User: The target is an HTH asnC-type domain-containing protein. Its site offers a strand edge, with backbone groups open to hydrogen bonding, beside a partly nonpolar helix and loop. How does a binder cover both kinds of surface?

Target: MLDETDRRLLTALQKNAHLTAQELGQQLNLSSSQAGRRRQRLEADGYIRGYHARLDPVRMGLNVQGFVQVHLGTHGPEHSASFARLMATRPEIVSVWTMTGDADYLLRVYCDDLPSLNRLIHDVLLPHQAVSRVHSQIVMDQLKQDGPLPT

Starting minibinder: GLHVGPGEELITEYEPAPKEAEIEITIRSPPEQQARADELVGAVTNDPKNRILEQQEIPHADGSTTYRVRYTTRVTAQVPRYYVRPKQ

Here is the predicted structure of the unmutated complex.
Amino acid sequence: MLDETDRRLLTALQKNAHLTAQELGQQLNLSSSQAGRRRQRLEADGYIRGYHARLDPVRMGLNVQGFVQVHLGTHGPEHSASFARLMATRPEIVSVWTMTGDADYLLRVYCDDLPSLNRLIHDVLLPHQAVSRVHSQIVMDQLKQDGPLPT
Amino acid sequence: GLHVGPGEELITEYEPAPKEAEIEITIRSPPEQQARADELVGAVTNDPKNRILEQQEIPHADGSTTYRVRYTTRVTAQVPRYYVRPKQ
């Protein structure tokens, strides 16, 4: 269970993951060892799932971001598993959700350009036997990056 | 379905089959990005493999415009064929 000091520690780490136990202790009025133990517990308990670099897609040459909705016309565990395996093979597909509502899946994709997005849809997704319809939306401008979670 | 017993393995082989699939693309563009929106729409509407079912431009009060194109296209699907054989 999170106490208020844990919540403050999580807030601080989301702003700067490079904070040392000493720096966390100074911000939280804890000793370095107390701050370090809290951080380790929050990691072990799964509140902190990891630390990762965040890249700039445009600098990486990934100039098209899209959200792709996929509808399956043929359902069943084998078809769903086959489609999930297909999606897992594609590095362009960075997130996949199952959805309530009309679409079965929502995909967040990054591609080099429009031809690459078209190849993903037409050569990879649409040929799968379970897929009946695809609806893609292209991001024209991302106004807010993935922000920190409220604590 | 197939039963896979002890000492057996499931083999999947794929057979190509023609498929006509339905696609919709939606672009909501501010006015300053009109050329990019036109390019994206044109990539779809100018492809001779695509059969356009519906094409809309929907202006919004904030000055943006939604472009929607619904179409079908022909692809070659890979259809699995399953059978069971003894493990080697």

Advisor: This 88-residue design pairs its first strand with target V134 and S136, sets its helix against target L114, and runs its third strand past target H122 and P127. All structures and binding effects here are computed predictions, not laboratory measurements. Each variant is made from, and compared with, the best so far, called the working design.

User: Does A43->L disrupt the binder's association with the target?

Advisor: No, predicted association is strongly promoted. In the binder's helix, A43 makes no lasting contact, whereas leucine reaches target L114 and P115, probably burying nonpolar surface that alanine leaves exposed. Binder E22 also gains a backbone hydrogen bond with target S132, and binder E24 a hydrogen bond to target H135. Contact with target M140 passes from binder I27, Q33 and R36 to R28. This variant becomes the working design.

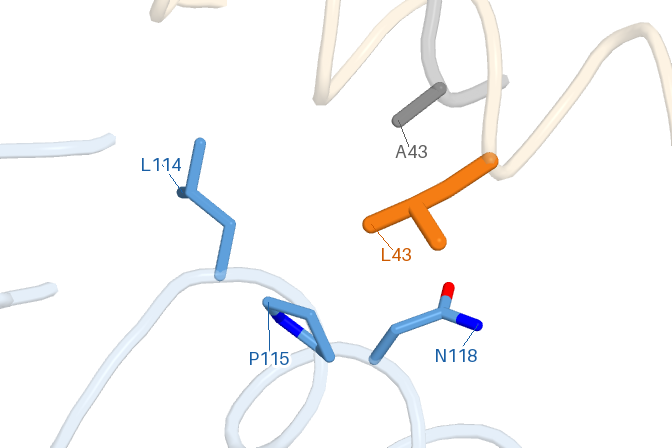
A43->L beside target L114, P115 and N118, with the old side chain gray, the new one orange and target residues blue. Each close-up shows one of several predicted models, with close polar atoms joined by dashes; the discussion ignores those that don't recur across predictions.

User: With A21->Y, would the binder hold the target more firmly?

Advisor: No, far less firmly, according to the prediction. A21, in the first strand, only grazes target L126 and S132. The tyrosine variant cannot be placed reliably on the target, so its contacts are unknown, but the ring may be too large for this space.

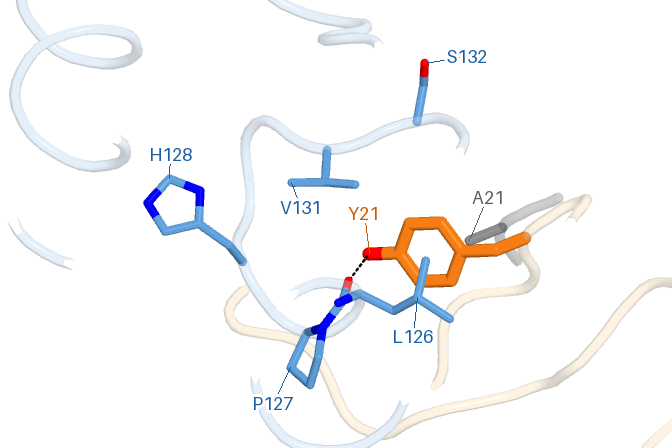
A21->Y with target L126, P127, H128, V131 and S132.

User: Is binding worse or better with E22->T?

Advisor: Neither; predicted binding is about the same. Both residues pair with the backbone of target S132 and V134 and lie against R133. Binder E24 loses its hydrogen bond to target H135 at no evident cost. The working design keeps E22.

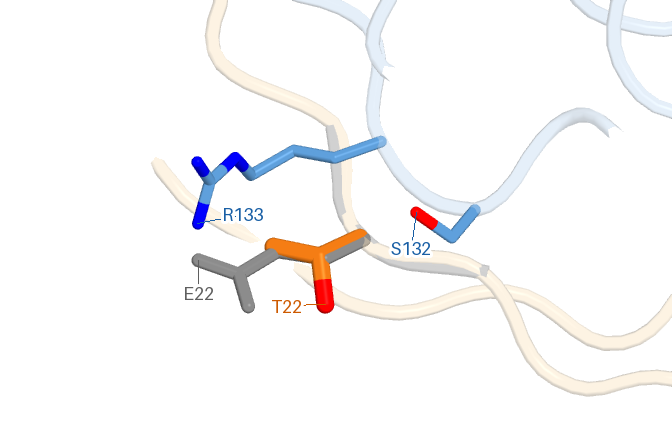
E22->T beside target S132 and R133.

User: Does A77->Q disrupt association?

Advisor: No, modelled association is essentially unaffected. This third-strand position trades contact with target Q129 for P127, while binder Q78 loses its backbone hydrogen bond to that proline. The changes may offset each other, and A77 stays.

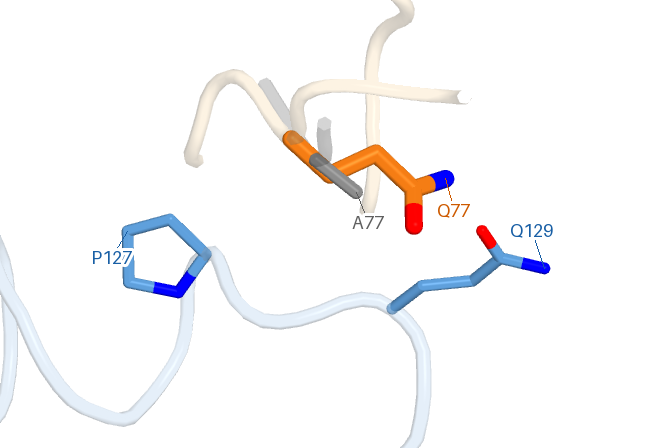
A77->Q with target P127 and Q129.

User: Would E22->I + S29->A + Q78->E give a firmer hold?

Advisor: No, the predicted hold is weaker. I22 preserves the strand pairing, and A29 brushes target M140 as serine does. The new E78, however, loses the backbone bond to target P127 and only skims P127 and Q129. Elsewhere, binder Q33 replaces R28 against target M140, binder R36 bonds to the backbone of target N63, and binder E24 loses its bond to target H135. No single substitution can be blamed, and none is kept.

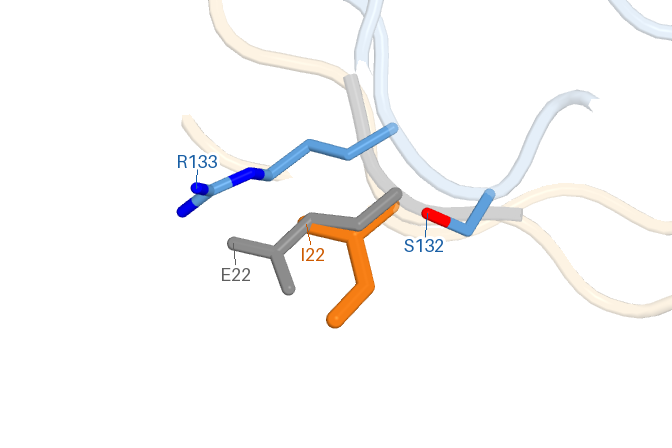
E22->I beside target S132 and R133.

User: Is binding worse or better with R36->M?

Advisor: Neither; computed binding hardly changes. From the binder's helix, arginine lightly touches target N63, V64, L114, I138 and V139. Methionine settles against target L114, a suitable nonpolar partner, but without a clear advantage, so R36 remains.

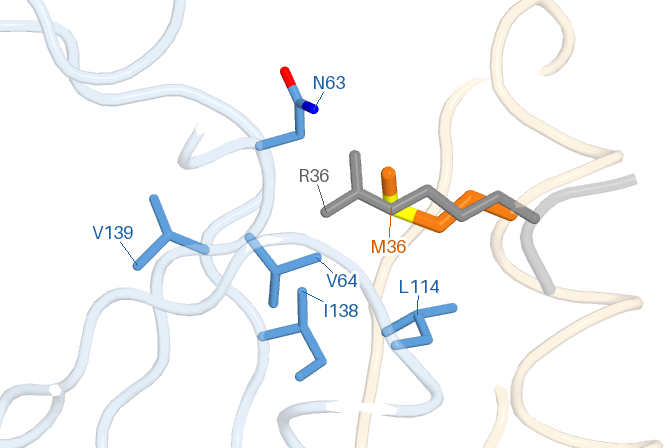
R36->M among target N63, V64, L114, I138 and V139.

User: Does E24->Y disrupt association?

Advisor: Yes, association is predicted to suffer. Tyrosine keeps the backbone pairing with target V134 and S136 and still rests on H135, but loses the hydrogen bond to that histidine. Binder R28 leaves target M140, while binder R36 bonds to target N63. Since E22->T loses the same histidine bond harmlessly, the ring's bulk may be the larger problem. E24 stays.

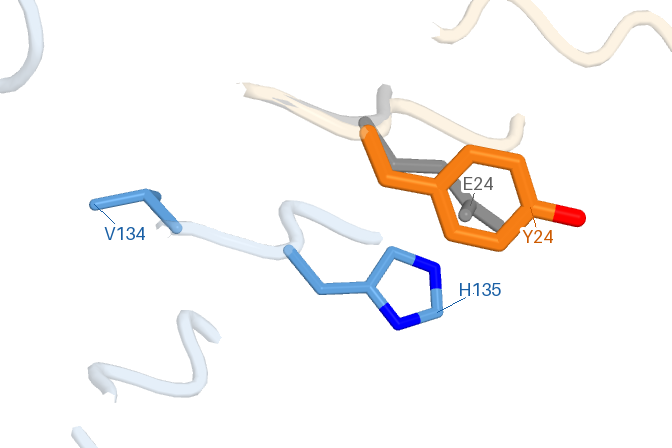
E24->Y beside target V134 and H135.

User: With R36->K, would the binder hold on more firmly?

Advisor: No, less firmly in the prediction. Lysine replaces arginine's light contacts with packing against target L114. Two hydrogen bonds disappear: binder E24 to target H135, and binder Q78 to target P127. Methionine reaches the same leucine without either loss, so the two together may matter, though each is tolerated in another variant. R36 is retained.

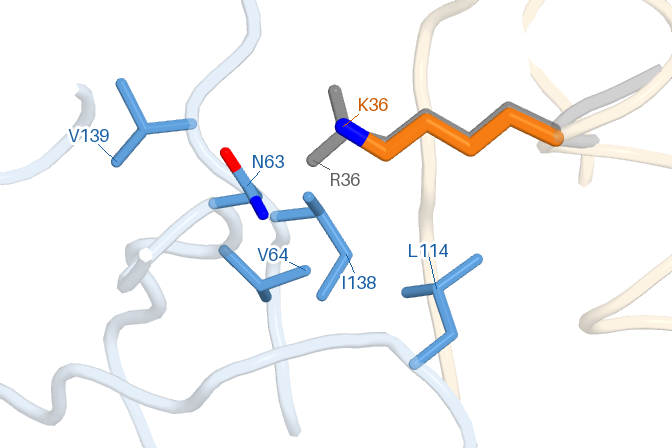
R36->K among target N63, V64, L114, I138 and V139.

User: Is binding worse or better with S29->V?

Advisor: Better, as modelled. At the end of the first strand, serine grazes target M140, while valine has no persistent target contact. Binder R36 gains a bond to the backbone of target N63, but that also appears in poorer variants, so the contacts do not explain the gain. Valine's preference for strands might help. V29 joins the working design.

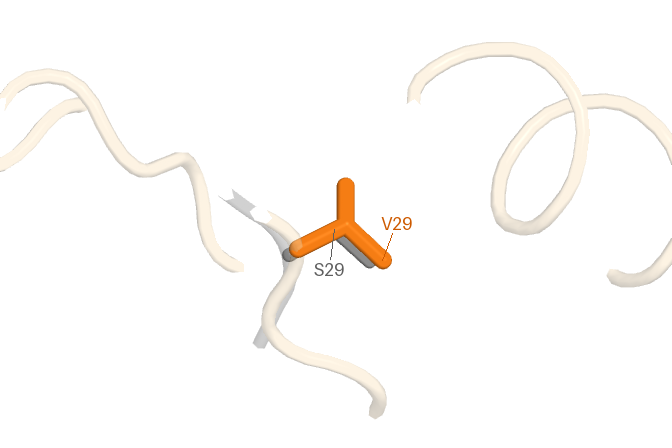
S29->V, with no target residue near enough to draw.

User: Does E22->A disrupt association?

Advisor: No, predicted association is about the same. Alanine retains glutamate's backbone bonds with target S132 and V134 and its contact with R133. As with threonine, this suggests that the backbone matters more here than the negative charge. The substitution is not carried forward.

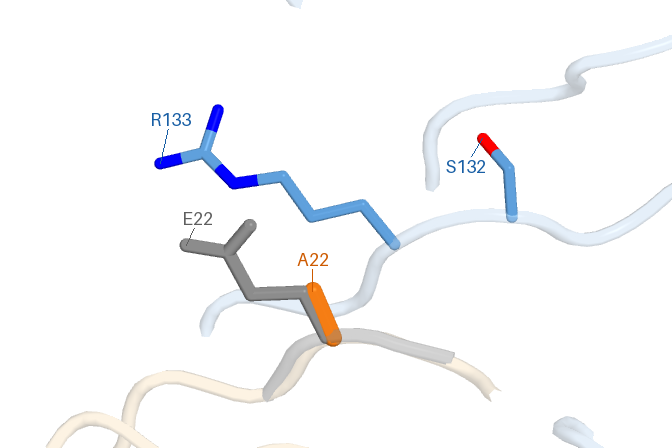
E22->A beside target S132 and R133.

User: Would I23->A + L40->A + Q78->R give a firmer hold?

Advisor: Yes, a firmer hold is predicted. In the first strand, I23 rests against target L126, whereas A23 only brushes L126 and V134. In the helix, A40 still meets target L114, and R78 keeps the third strand's backbone bond with target P127. Binder T26 gains a hydrogen bond to target H135 and contact with Q137, while binder E24 loses its bond to target H135 and binder I25 leaves target S136. Smaller side chains may let the surfaces settle together, but no substitution is tested alone. All three enter the working design.

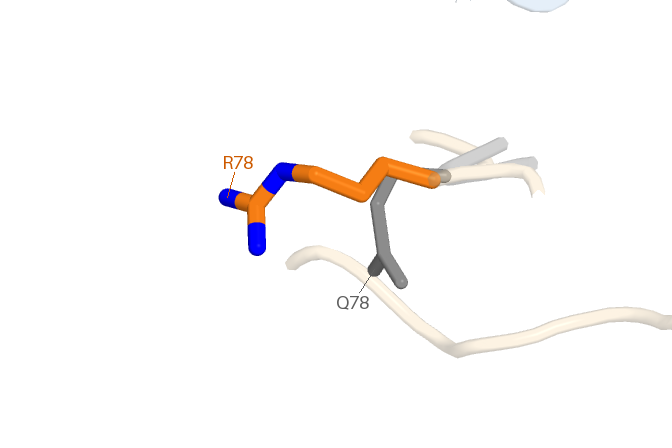
Q78->R, with no target residue near enough to draw.

User: Is binding worse or better with N50->T?

Advisor: Neither; expected binding is much the same. In the second strand, asparagine just reaches target H122, and threonine makes no lasting contact. Binder A21 gains contact with target L126. Position 50 appears peripheral, and N50 stays.

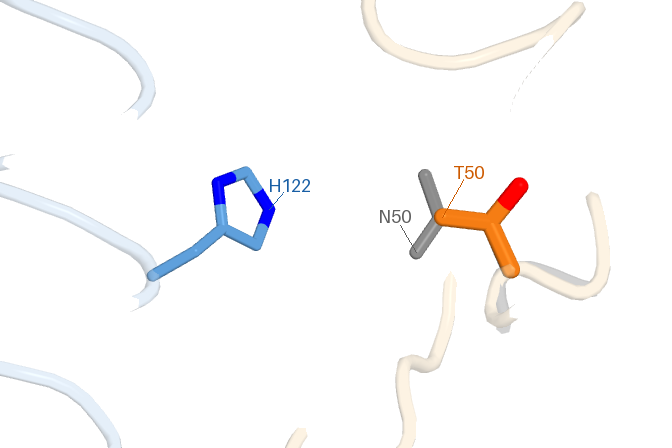
N50->T near target H122.

User: Does P30->A disrupt association?

Advisor: No, computed association is largely unaffected. The binder's loop proline lies against target M140, which alanine only skims, suggesting that this contact contributes little. The working design keeps P30.

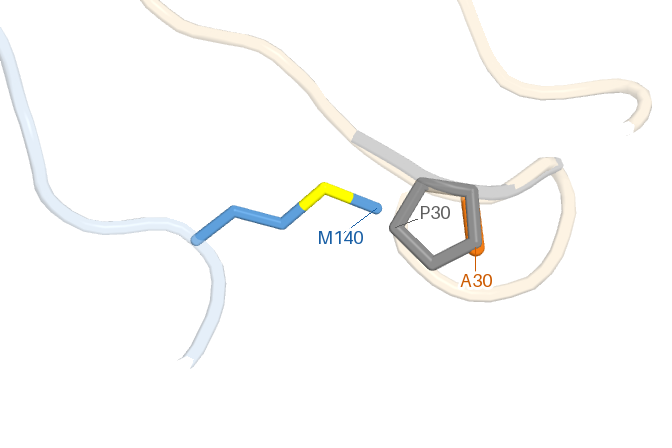
P30->A beside target M140.

User: With G7->N + I25->L + A40->L, would the binder hold on more firmly?

Advisor: No, it is predicted to hold less firmly. Loop position 7 has no stable target contact either way. In the first strand, I25 sits against target I138, whereas L25 only grazes target H135 and S136. L40 keeps alanine's contact with target L114 and adds I138, and binder Y82 gains a hydrogen bond to target E78. Poorer strand packing may outweigh these additions, but the three effects cannot be separated. None is kept.

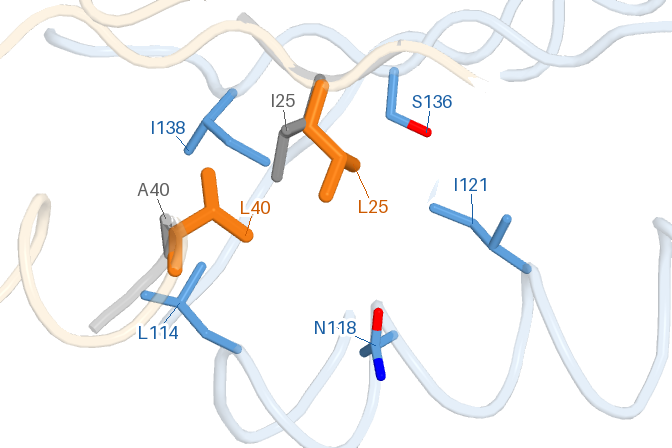
I25->L + A40->L with target L114, N118, I121, S136 and I138.

User: Is binding worse or better with A23->K?

Advisor: Worse, by prediction. Alanine lightly touches target L126 and V134, while lysine lies against target I121 and V134 and hydrogen-bonds to S136. Binder T26 loses contact with target Q137. Placing a charge in these mostly nonpolar surroundings probably costs more than the new bond repays, and A23 stays.

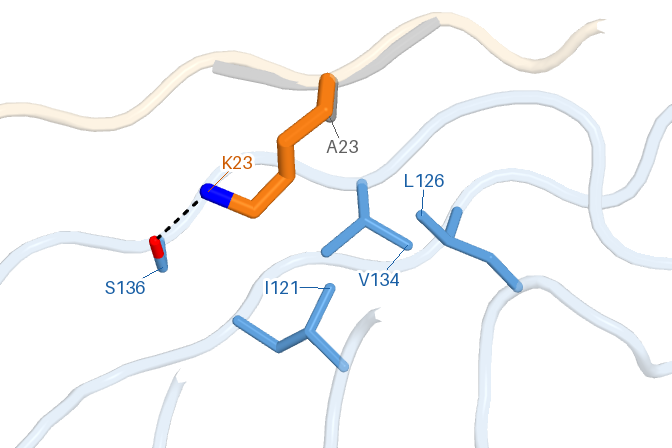
A23->K among target I121, L126, V134 and S136.

User: Does E24->T disrupt association?

Advisor: No, modelled association is about the same. Threonine preserves the pairing with target V134 and S136 and the contact with H135, though an additional bond to S136 goes, as does binder T26's contact with target Q137. This compact, strand-favoring residue seems easier to accommodate than tyrosine. E24 is retained.

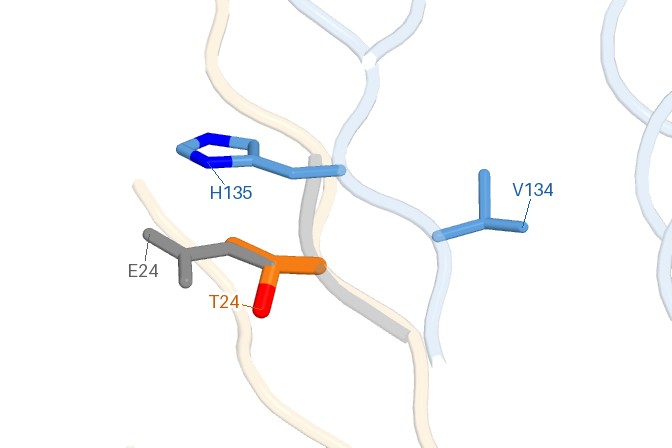
E24->T beside target V134 and H135.

User: Which design is best overall?

Advisor: The working design carrying I23->A + S29->V + L40->A + A43->L + Q78->R. Its predicted binding is far better than the start's, and its interface is modelled with confidence.

Final sequence: GLHVGPGEELITEYEPAPKEAEAEITIRVPPEQQARADEAVGLVTNDPKNRILEQQEIPHADGSTTYRVRYTTRVTARVPRYYVRPKQ

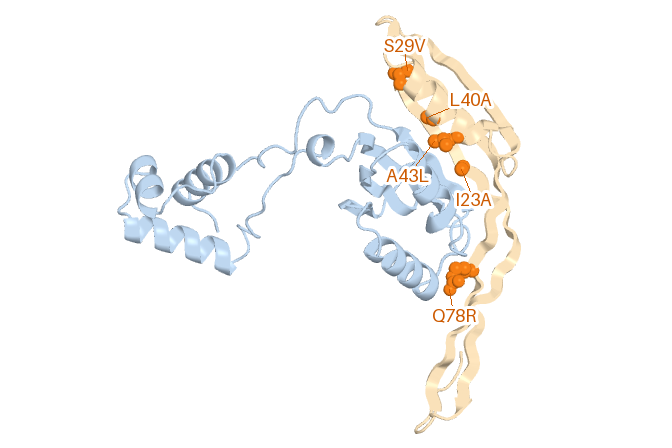
The final complex, with the target pale blue, the binder pale orange and side chains that differ from the start as orange spheres.

User: What does this target want from a binder?

Advisor: The predictions favor backbone pairing from binder positions 22, 24 and 26 to target S132, V134, S136 and I138, with nonpolar packing alongside. The clearest single gain is leucine at binder position 43, covering target L114 and P115. Binder I25 and I27 meet target I138, binder Y71 and T73 meet target H122, and binder V75 meets target L126. Binder K19 and R78 hydrogen-bond to the target loop's backbone. Most of these supporting positions are not tested individually.

On the binder, the predictions also favor valine at 29 and, as a group, alanines at 23 and 40 with arginine at 78. Position 22 accepts glutamate, threonine or alanine, and 24 accepts glutamate or threonine. They disfavor lysine at 23 or 36, tyrosine at 24 and, above all, tyrosine in place of the small alanine at 21.